# Nanobody variants against a Thioclava PqqD family protein

Target, a PqqD family protein from Thioclava: MNAMSQYRVRSECVACPYGDGVAILDLNSNAYFSLDSIGAIVWNLLGDEKSVEEIIDTISGAYSVPRDTVAEDVSVLLTDLHENGLVEAS

Starting nanobody (VHH), numbered sequentially along the chain: EVQLVESGGGLVQAGGSLRLSCAASGFTVSDFFMDWYRQAPGKQRVVVASIMSPTKLVYSNSVKGRFTISRDNAKNTVYLQMNSLKPEDTAVYYCAAPNPYSYRLPLKPYWGQGTQVTVSS

The two are predicted to dock like this:
């Protein structure tokens, strides 16, 4: 439970609402990415400098989903964002 | 059918100005992110400006303070006002619109055919 990396949004990424989620323009890669509604919550909380634990708590509290399931899904998303260069470890 | 047609390119001396136009058909420009990209010879296509929302305008650092993106919803047209032009701005300029119904990473934009801008020293 305690081996969570922390992340922050890279400054070259600019996000805007898009459908029920968010679109992200990465000025470094010159590409757009999109996230669904849950991914947008994660992205926005990272932009507010929330910890991964705070993000998990927020989503778990807002939805009827076990905290461990939320933690697993958030971890997968953060890994994907990091691999695509949208967030950096902090 | 979606089409984006750029115009307004040409030859201009350094320090000069040009205004590019992108006429859109098949969709409403106010419903989309609207971008300008440029591609210099032998280089990758890079974003120079974007309208991501009515209040969210984005510029690359190389053009900040010199270029202005705008749109005229009545004409379904997007503009790029280019001031204080430099030889380094020489490129083919493309208008682009991400497809709002393509939820993939990365998003697939629609592209125009491009308009040449050449800035002589």
């Amino acid at each position: 439970m305690n081996a969570m990396s922390q992340y922050r949004v890279r400054s070259e990424c600019v996000a805007c609402p898009y459908g029920d989620g968010v679109a992200i323009l990465d000025l470094n890669s010159n590409a757009y990415f999109s996230l669904d509604s849950i991914g947008a919550i994660v992205w926005n909380l990272l932009g507010d400098e929330k910890s991964v634990e705070e993000i998990i708590d927020t989503i778990s509290g807002a939805y009827s989903v076990p905290r461990d399931t939320v933690a697993e899904d958030v971890s997968v998303l953060l890994t994907d964002l990091h691999e695509n260069g949208l967030v950096e470890a902090s | 059918e979606v089409q984006l047609v750029e115009s307004g390119g040409g030859l201009v001396q350094a320090g000069g100005s040009l205004r590019l136009s992108c006429a859109a058909s098949g969709f409403t420009v106010s419903d989309f992110f609207m971008d300008w990209y440029r591609q210099a010879p032998g280089k990758q296509r890079v974003v120079v400006a974007s309208i991501m929302s009515p209040t969210k305008l984005v510029y690359s650092n190389s053009v900040k303070g010199r270029f202005t993106i705008s749109r005229d919803n009545a004409k379904n047209t997007v503009y790029l006002q280019m001031n204080s032009l430099k030889p380094e701005d020489t490129a083919v300029y493309y208008c682009a619109a991400p497809n709002p119904y393509s939820y993939r990473l990365p998003l697939k934009p629609y592209w125009g055919q491009g308009t040449q801008v050449t800035v002589s020293s």

None of these binders has been made or tested; all structures and binding effects are predictions.

## CDR3 and CDR1 near target S34 and Y32

Trial 1 makes the replacement R104→G in CDR3, where the arginine only grazes target S34. R104→G is predicted to strengthen binding. The glycine has no lasting contact with the target, so contacts do not explain the gain; shedding a long, charged side chain may let the loop settle more easily. This variant becomes the incumbent, the design on which the next trial is built and against which it is judged.

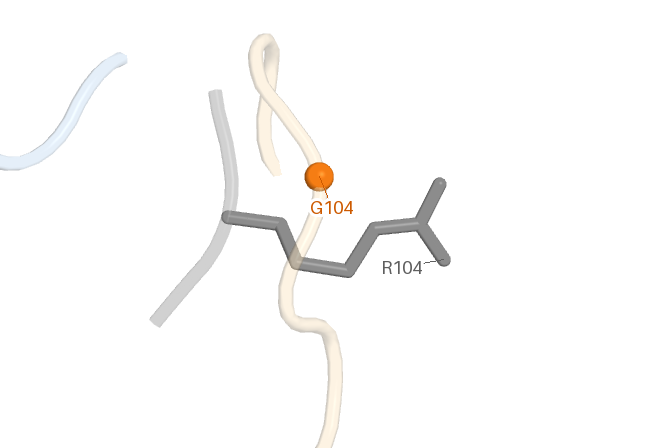
R104→G, with the old side chain gray and the new one orange; target residues, blue in close-ups, are too distant to be drawn here. Only one of the repeated predictions is pictured each time, with dashes for its possible hydrogen bonds; the text goes by what most predictions agree on, which may be fewer bonds.

Trial 2 tries F33→L in CDR1, where the binder's phenylalanine lies against target C16, Y18, A23 and Y32. In the prediction, the binder bearing F33→L performs about like the incumbent. Leucine keeps only the tyrosine contacts, while binder M52 picks up target A15. An aromatic ring seems dispensable here, but the replacement is not carried forward.

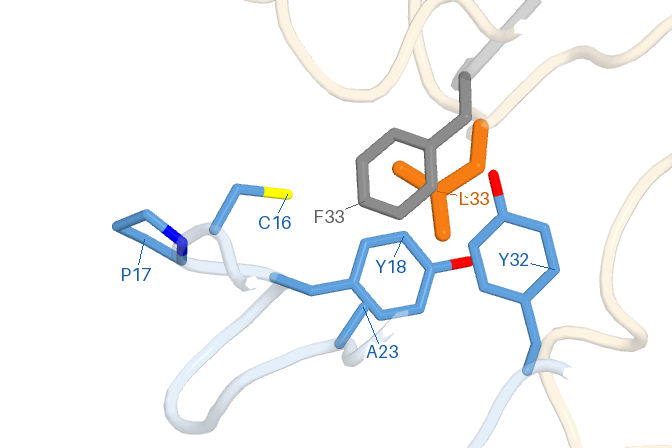
F33→L with target C16, P17, Y18, A23 and Y32.

## CDR2 and the patch around target L25

Trial 3 places V58→Y in CDR2, at a valine that touches target V14 and L27. The predicted effect is a looser hold on the target. The variant cannot be placed reliably in the complex, leaving no new contacts to interpret. A large ring may simply not fit this aliphatic patch. Valine stays.

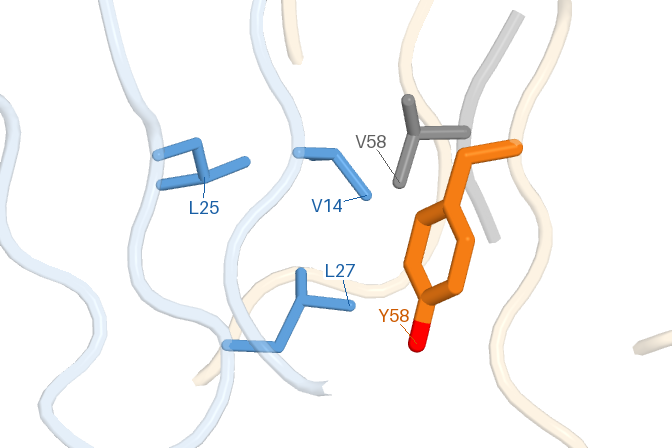
V58→Y with target V14, L25 and L27.

Trial 4 tries V58→L at the same contact with target V14 and L27. One would expect this variant to bind more weakly than the incumbent. Its binding geometry is also uncertain. Since leucine is nonpolar too, shape may be what matters: valine branches right beside the backbone, at the beta carbon, whereas leucine carries its bulk farther out. The incumbent stands.

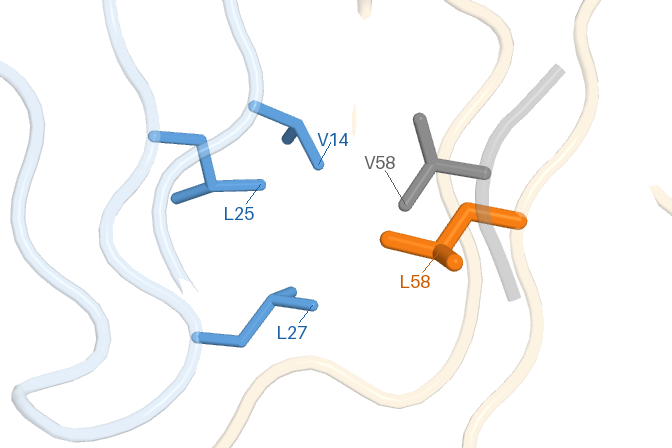
V58→L beside target V14, L25 and L27.

Trial 5 makes S50→V in CDR2, where the serine hydrogen-bonds to target Y32. Modelled in complex with the target, the variant appears to be a weaker binder. Valine touches target L25 but has no hydroxyl for that bond. Among other shifts, binder M52 loses target L25 and binder F33 loses target Y18, while backbone hydrogen bonds form to target Y18 and S34. These gains apparently fail to offset the losses, and serine is kept.

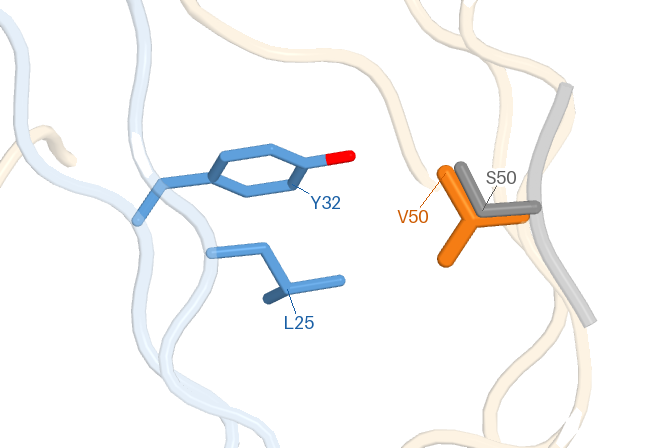
S50→V with target L25 and Y32.

## The CDRs around target Y32 and its neighbours

Trial 6 introduces P98→I in CDR3, where the proline rests against target Y32. The computed verdict is a large improvement in binding over the incumbent. Isoleucine meets the same tyrosine; binder M52 now reaches it too, giving up target V14, and binder Y101 meets target Y18. A larger nonpolar side chain, release of proline's backbone constraint, or both may seat the loops better. The variant becomes the incumbent, carrying R104→G + P98→I.

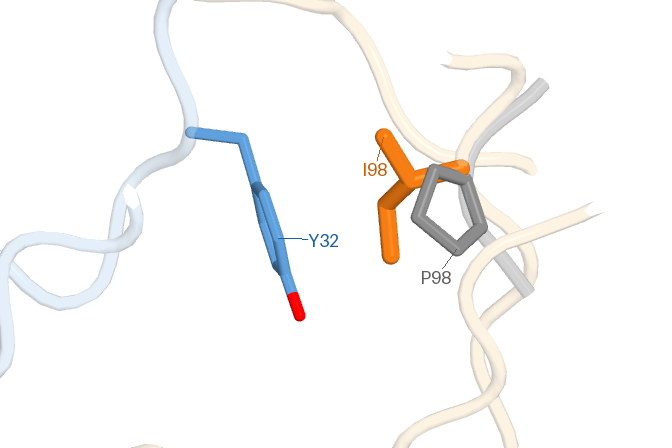
P98→I with target Y32.

Trial 7 combines V58→I + G104→A + L105→T. In the incumbent, V58 in CDR2 touches target V14, L25 and L27; in CDR3, G104 skims target F33 and S34, and L105 leans on target F33. The combination is predicted to leave binding about unchanged. I58 retains target V14 and L27, T105 retains target F33, and A104 has no persistent partner. Binder K56 gains a hydrogen bond to the backbone of target A15. Tolerance of isoleucine would fit a preference for beta branching at 58, although the replacements could be offsetting one another. None is kept.

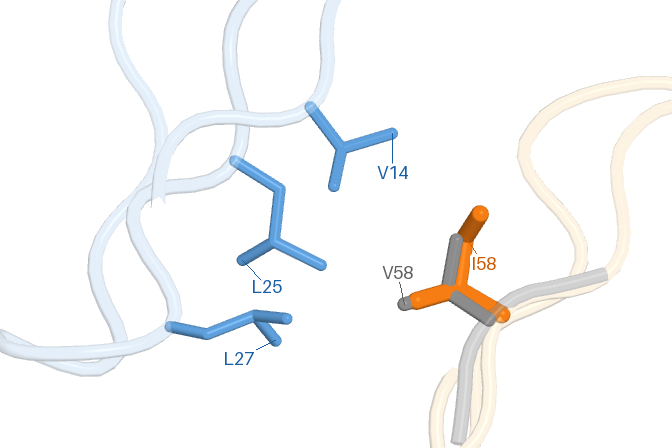
V58→I with target V14, L25 and L27.

Trial 8 makes F33→N + D35→I + Y101→R. In CDR1, binder F33 touches target A23 and Y32, and D35 both contacts and hydrogen-bonds to that tyrosine; Y101 in CDR3 meets target Y18. The binder bearing these replacements underperforms the incumbent in the prediction. N33 now hydrogen-bonds to target Y32, I35 touches it without a bond, and R101 stays against target Y18. Putting a polar residue into the largely nonpolar surroundings of position 33 is a plausible cost, but this trial does not isolate it. The set is dropped.

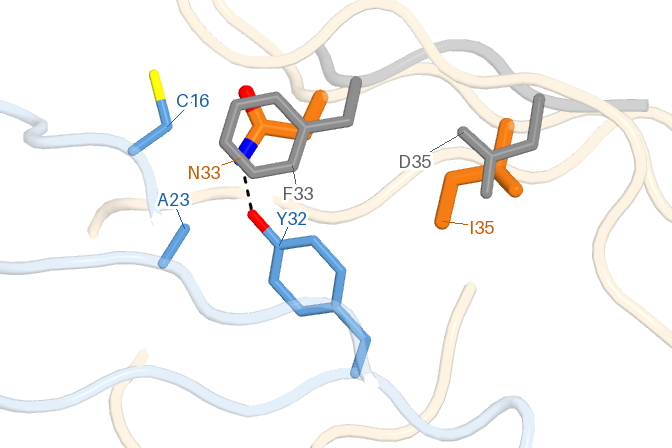
F33→N + D35→I with target C16, A23 and Y32.

Trial 9 tries D35→E + Y101→N + S102→E. Binder D35 is bonded to target Y32, Y101 lies against target Y18, and S102, also in CDR3, just brushes target S34. The modelled hold on the target becomes looser. E35 touches target Y32 without bonding to it, and binder S50 loses its own bond to that tyrosine. N101 and E102 make only glancing contacts, and binder V47 no longer rests against target N30. The longer glutamate at 35 may disturb the polar contacts around target Y32, though the other replacements could contribute. The incumbent is retained.

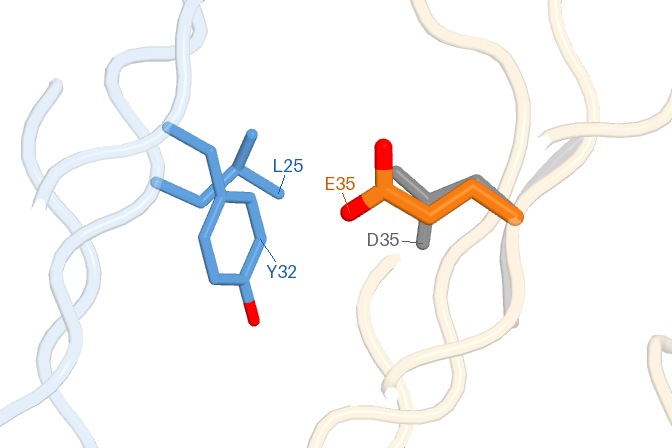
D35→E with target L25 and Y32.

Trial 10 combines M52→D + V58→I + L107→Y. In CDR2, M52 contacts target C16, L25 and Y32, and V58 contacts target V14, L25 and L27. L107 in CDR3 lies along target Y32, F33 and S34, its backbone hydrogen-bonded to that of Y32. One would expect this variant to bind far more weakly than the incumbent. No trustworthy arrangement of the complex emerges. Burying a charge at 52 or crowding the backbone pairing at 107 could each be costly, and the two cannot be separated; V58→I is less suspect, given trial 7. Nothing is carried forward.

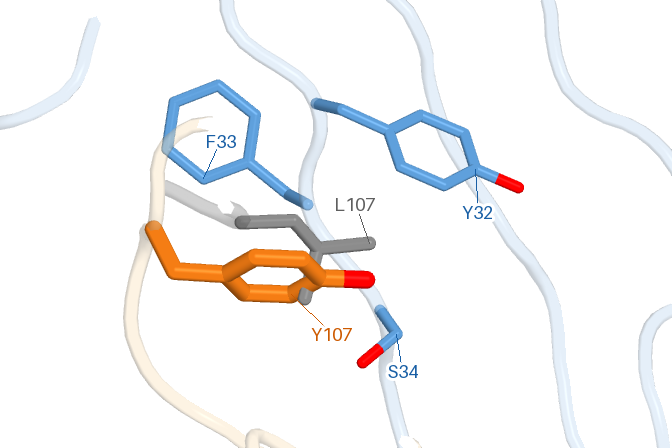
L107→Y with target Y32, F33 and S34.

Trial 11 makes S102→D alone, at the CDR3 serine that lightly touches target S34. In the modelled complex, the variant seems no different as a binder. D102 forms a backbone hydrogen bond with target S34, but such a bond at the margin of an interface may do little more than replace one to water. The incumbent stays as it is.

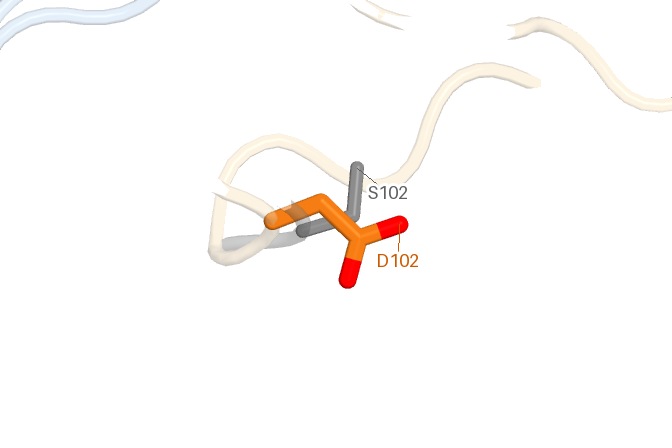
S102→D, with no target residue near enough to be drawn.

Trial 12 tries S50→I, replacing the CDR2 serine that hydrogen-bonds to target Y32. Computed binding is greatly weakened relative to the incumbent. Isoleucine contacts target L25 and Y32 without the bond, and the binder's framework loses contacts: V46 with target N30, and V47 with target L25 and L27. Together with trial 5, this suggests that position 50 needs a small polar side chain and that extra bulk pushes its neighbours off the target. Serine remains.

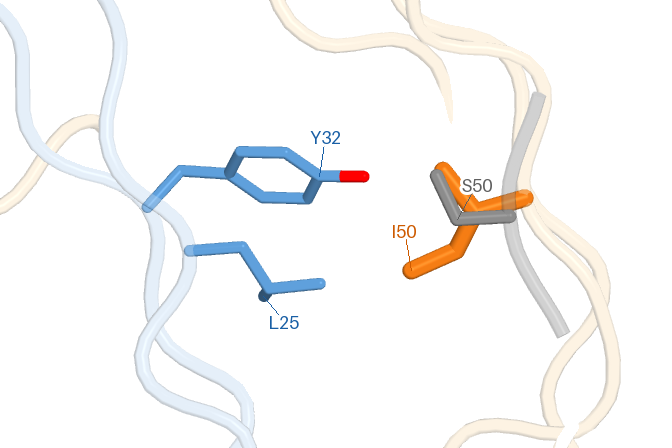
S50→I beside target L25 and Y32.

## CDR1 and CDR3 across target Y18, Y32 and S34

Trial 13 makes F33→I + P54→A + S102→D. Binder F33 touches target A23 and Y32, P54 in CDR2 has no regular partner, and S102 grazes target S34. The combination is predicted to strengthen binding. I33 contacts target Y18 and Y32, while A54 stays clear and D102 remains marginal. Binder M52 regains target V14, and backbone hydrogen bonds appear between M52 and target Y18 and between binder P100 and target S34. The smaller side chain at 33 may let the loops sit closer, but no single replacement can be credited, and S102→D alone makes little difference in trial 11. All three pass into the new incumbent.

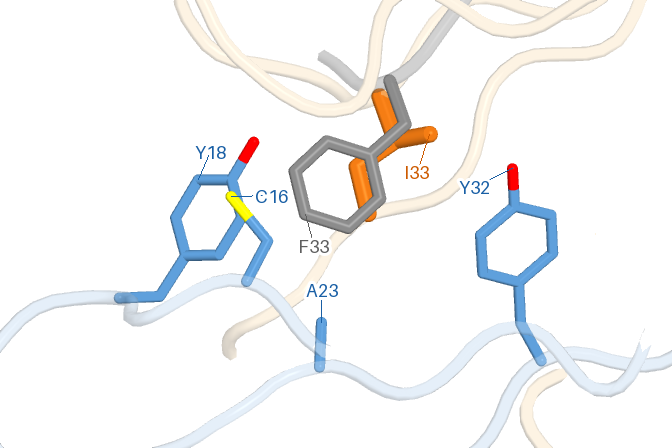
F33→I with target C16, Y18, A23 and Y32.

Trial 14 introduces P100→L in CDR3, where the proline rests on target Y18 and has a backbone hydrogen bond to target S34. The binder bearing P100→L is predicted to underperform the incumbent. Leucine reaches target Y18 and A23, but the bond to S34 disappears. Binder I33 loses its contact with target Y18, M52 loses its bond to the same residue, and Y103 leaves target S34. Proline's rigid ring probably supports a loop shape on which these contacts depend, and it is kept.

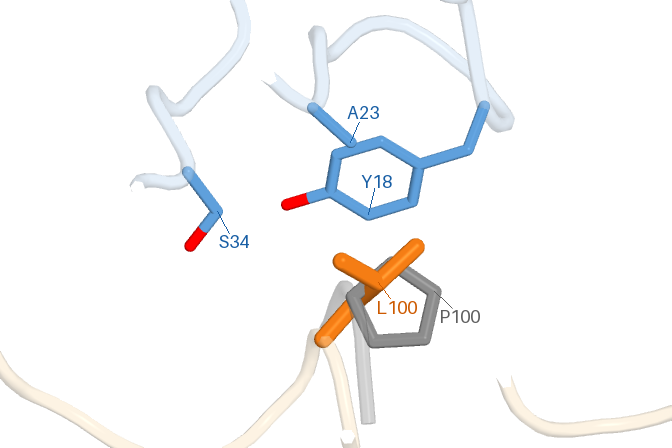
P100→L with target Y18, A23 and S34.

Trial 15 makes I98→L, at the CDR3 isoleucine lying against target Y32. The predicted hold is neither clearly tighter nor looser. Leucine maintains that contact, although binder Y37 no longer nestles against target N30. Position 98 seems to accept either branching pattern in a nonpolar side chain of this size. Isoleucine stays.

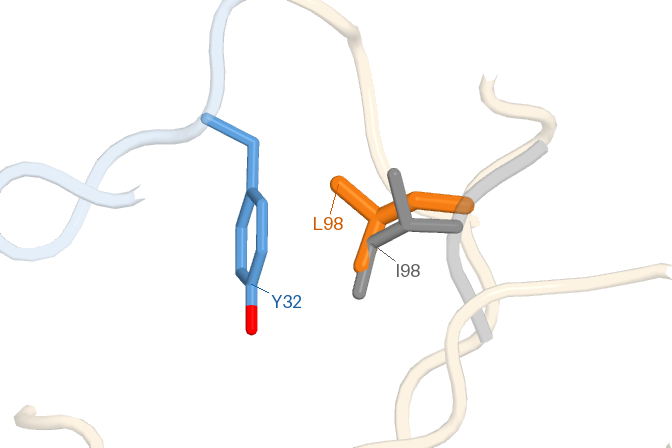
I98→L with target Y32.

Trial 16 tries P100→D, again replacing the proline that engages target Y18 and S34. One would expect weaker binding from this variant than from the incumbent. Aspartate makes a backbone hydrogen bond to target Y18 but gives up proline's close fit against it and the bond to target S34. Binder M52 also loses its bond to target Y18 and its contact with target Y32. With both a nonpolar and a charged replacement faring worse, proline's geometry is the likely requirement. The incumbent stands.

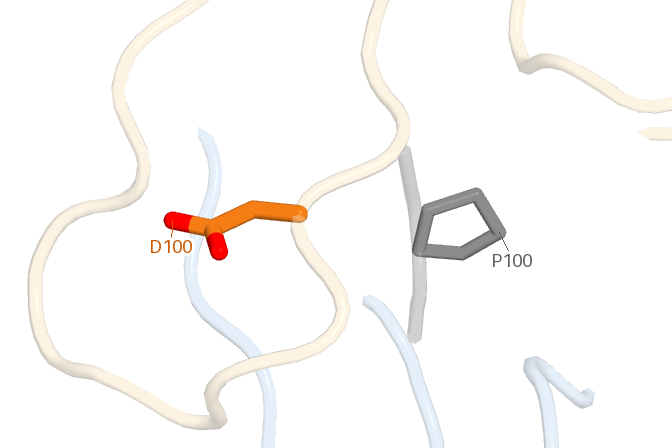
P100→D, with the old binder laid onto the new pose and no target residue close enough to be drawn.

Trial 17 makes Y101→T in CDR3, where the tyrosine contacts target Y18. Modelled with the target, the variant appears to bind about as well as the incumbent. Threonine finds no stable partner, and binder L105 loses touch with target D80. The contact between the two tyrosines therefore seems to contribute little. The replacement is not adopted.

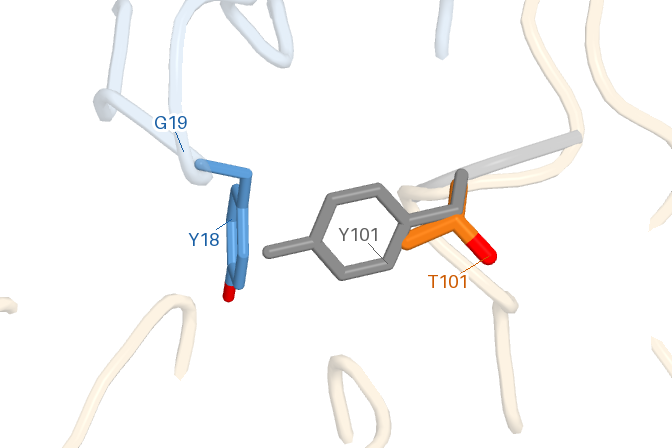
Y101→T with target Y18 and G19.

Trial 18 tries D35→I alone, at the CDR1 aspartate that touches and hydrogen-bonds to target Y32. Computed binding is essentially unchanged relative to the incumbent. Isoleucine keeps the contact without the bond, and binder M52 trades target V14 for A23. Nonpolar contact may compensate for the missing bond. This also hints that the loss in trial 8 involves the other replacements, although the incumbent there is different. Aspartate is retained.

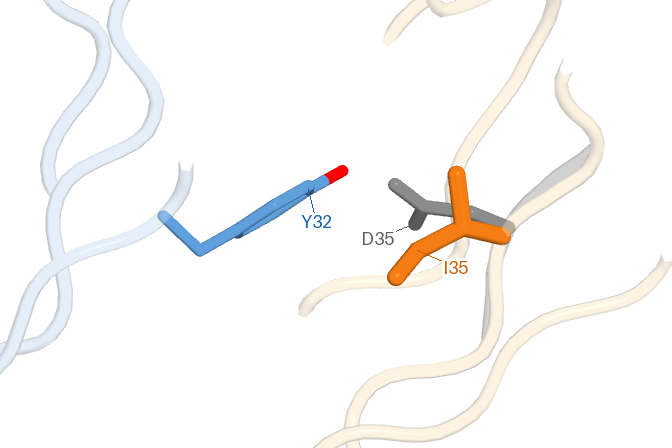
D35→I with target Y32.

## The interface as a whole

The best design overall is the trial 13 variant, which carries F33→I + P54→A + P98→I + S102→D + R104→G. It is predicted to bind far better than the starting nanobody, and its interface is modelled with confidence.

Its sequence: EVQLVESGGGLVQAGGSLRLSCAASGFTVSDFIMDWYRQAPGKQRVVVASIMSATKLVYSNSVKGRFTISRDNAKNTVYLQMNSLKPEDTAVYYCAAINPYDYGLPLKPYWGQGTQVTVSS

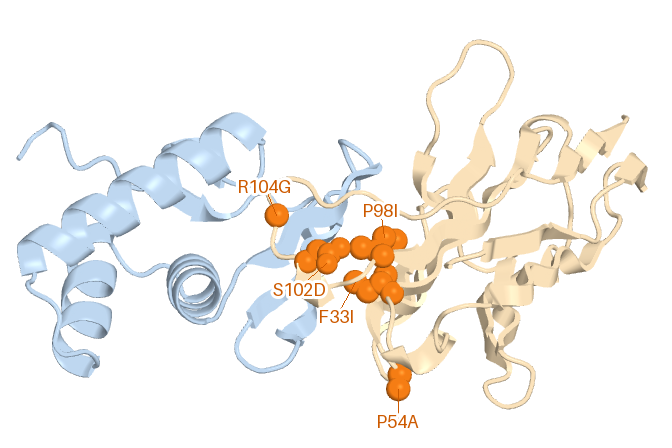
The whole final complex, with the target pale blue, the binder pale orange and the side chains that differ from the start shown as orange spheres.

The predictions favor a binder that surrounds target Y32 with nonpolar side chains while offering it a hydrogen bond from a small serine at 50. Isoleucine in place of proline at 98 gives the clearest single gain, and leucine serves about equally. Binder position 33 accepts an aliphatic residue, and 35 takes either aspartate or isoleucine.

Around that centre, the favored binder covers the patch of target V14, C16, L25 and L27 with V47, M52 and a compact, beta-branched residue at 58, while framework Y37, V46 and V47 hold target N30. In CDR3, it keeps proline at 100 against target Y18 and has glycine rather than arginine at 104. The backbones of binder G104 and L107 pair with target S34 and Y32, respectively, and L105 and P106 cover target F33. Binder positions 101 and 102 appear more forgiving.

The predictions disfavor larger nonpolar residues at 50, leucine or tyrosine at 58, and loss of the proline at 100. Asparagine at 33, glutamate at 35, aspartate at 52 and tyrosine at 107 also call for caution, though the evidence against them comes only from combined replacements.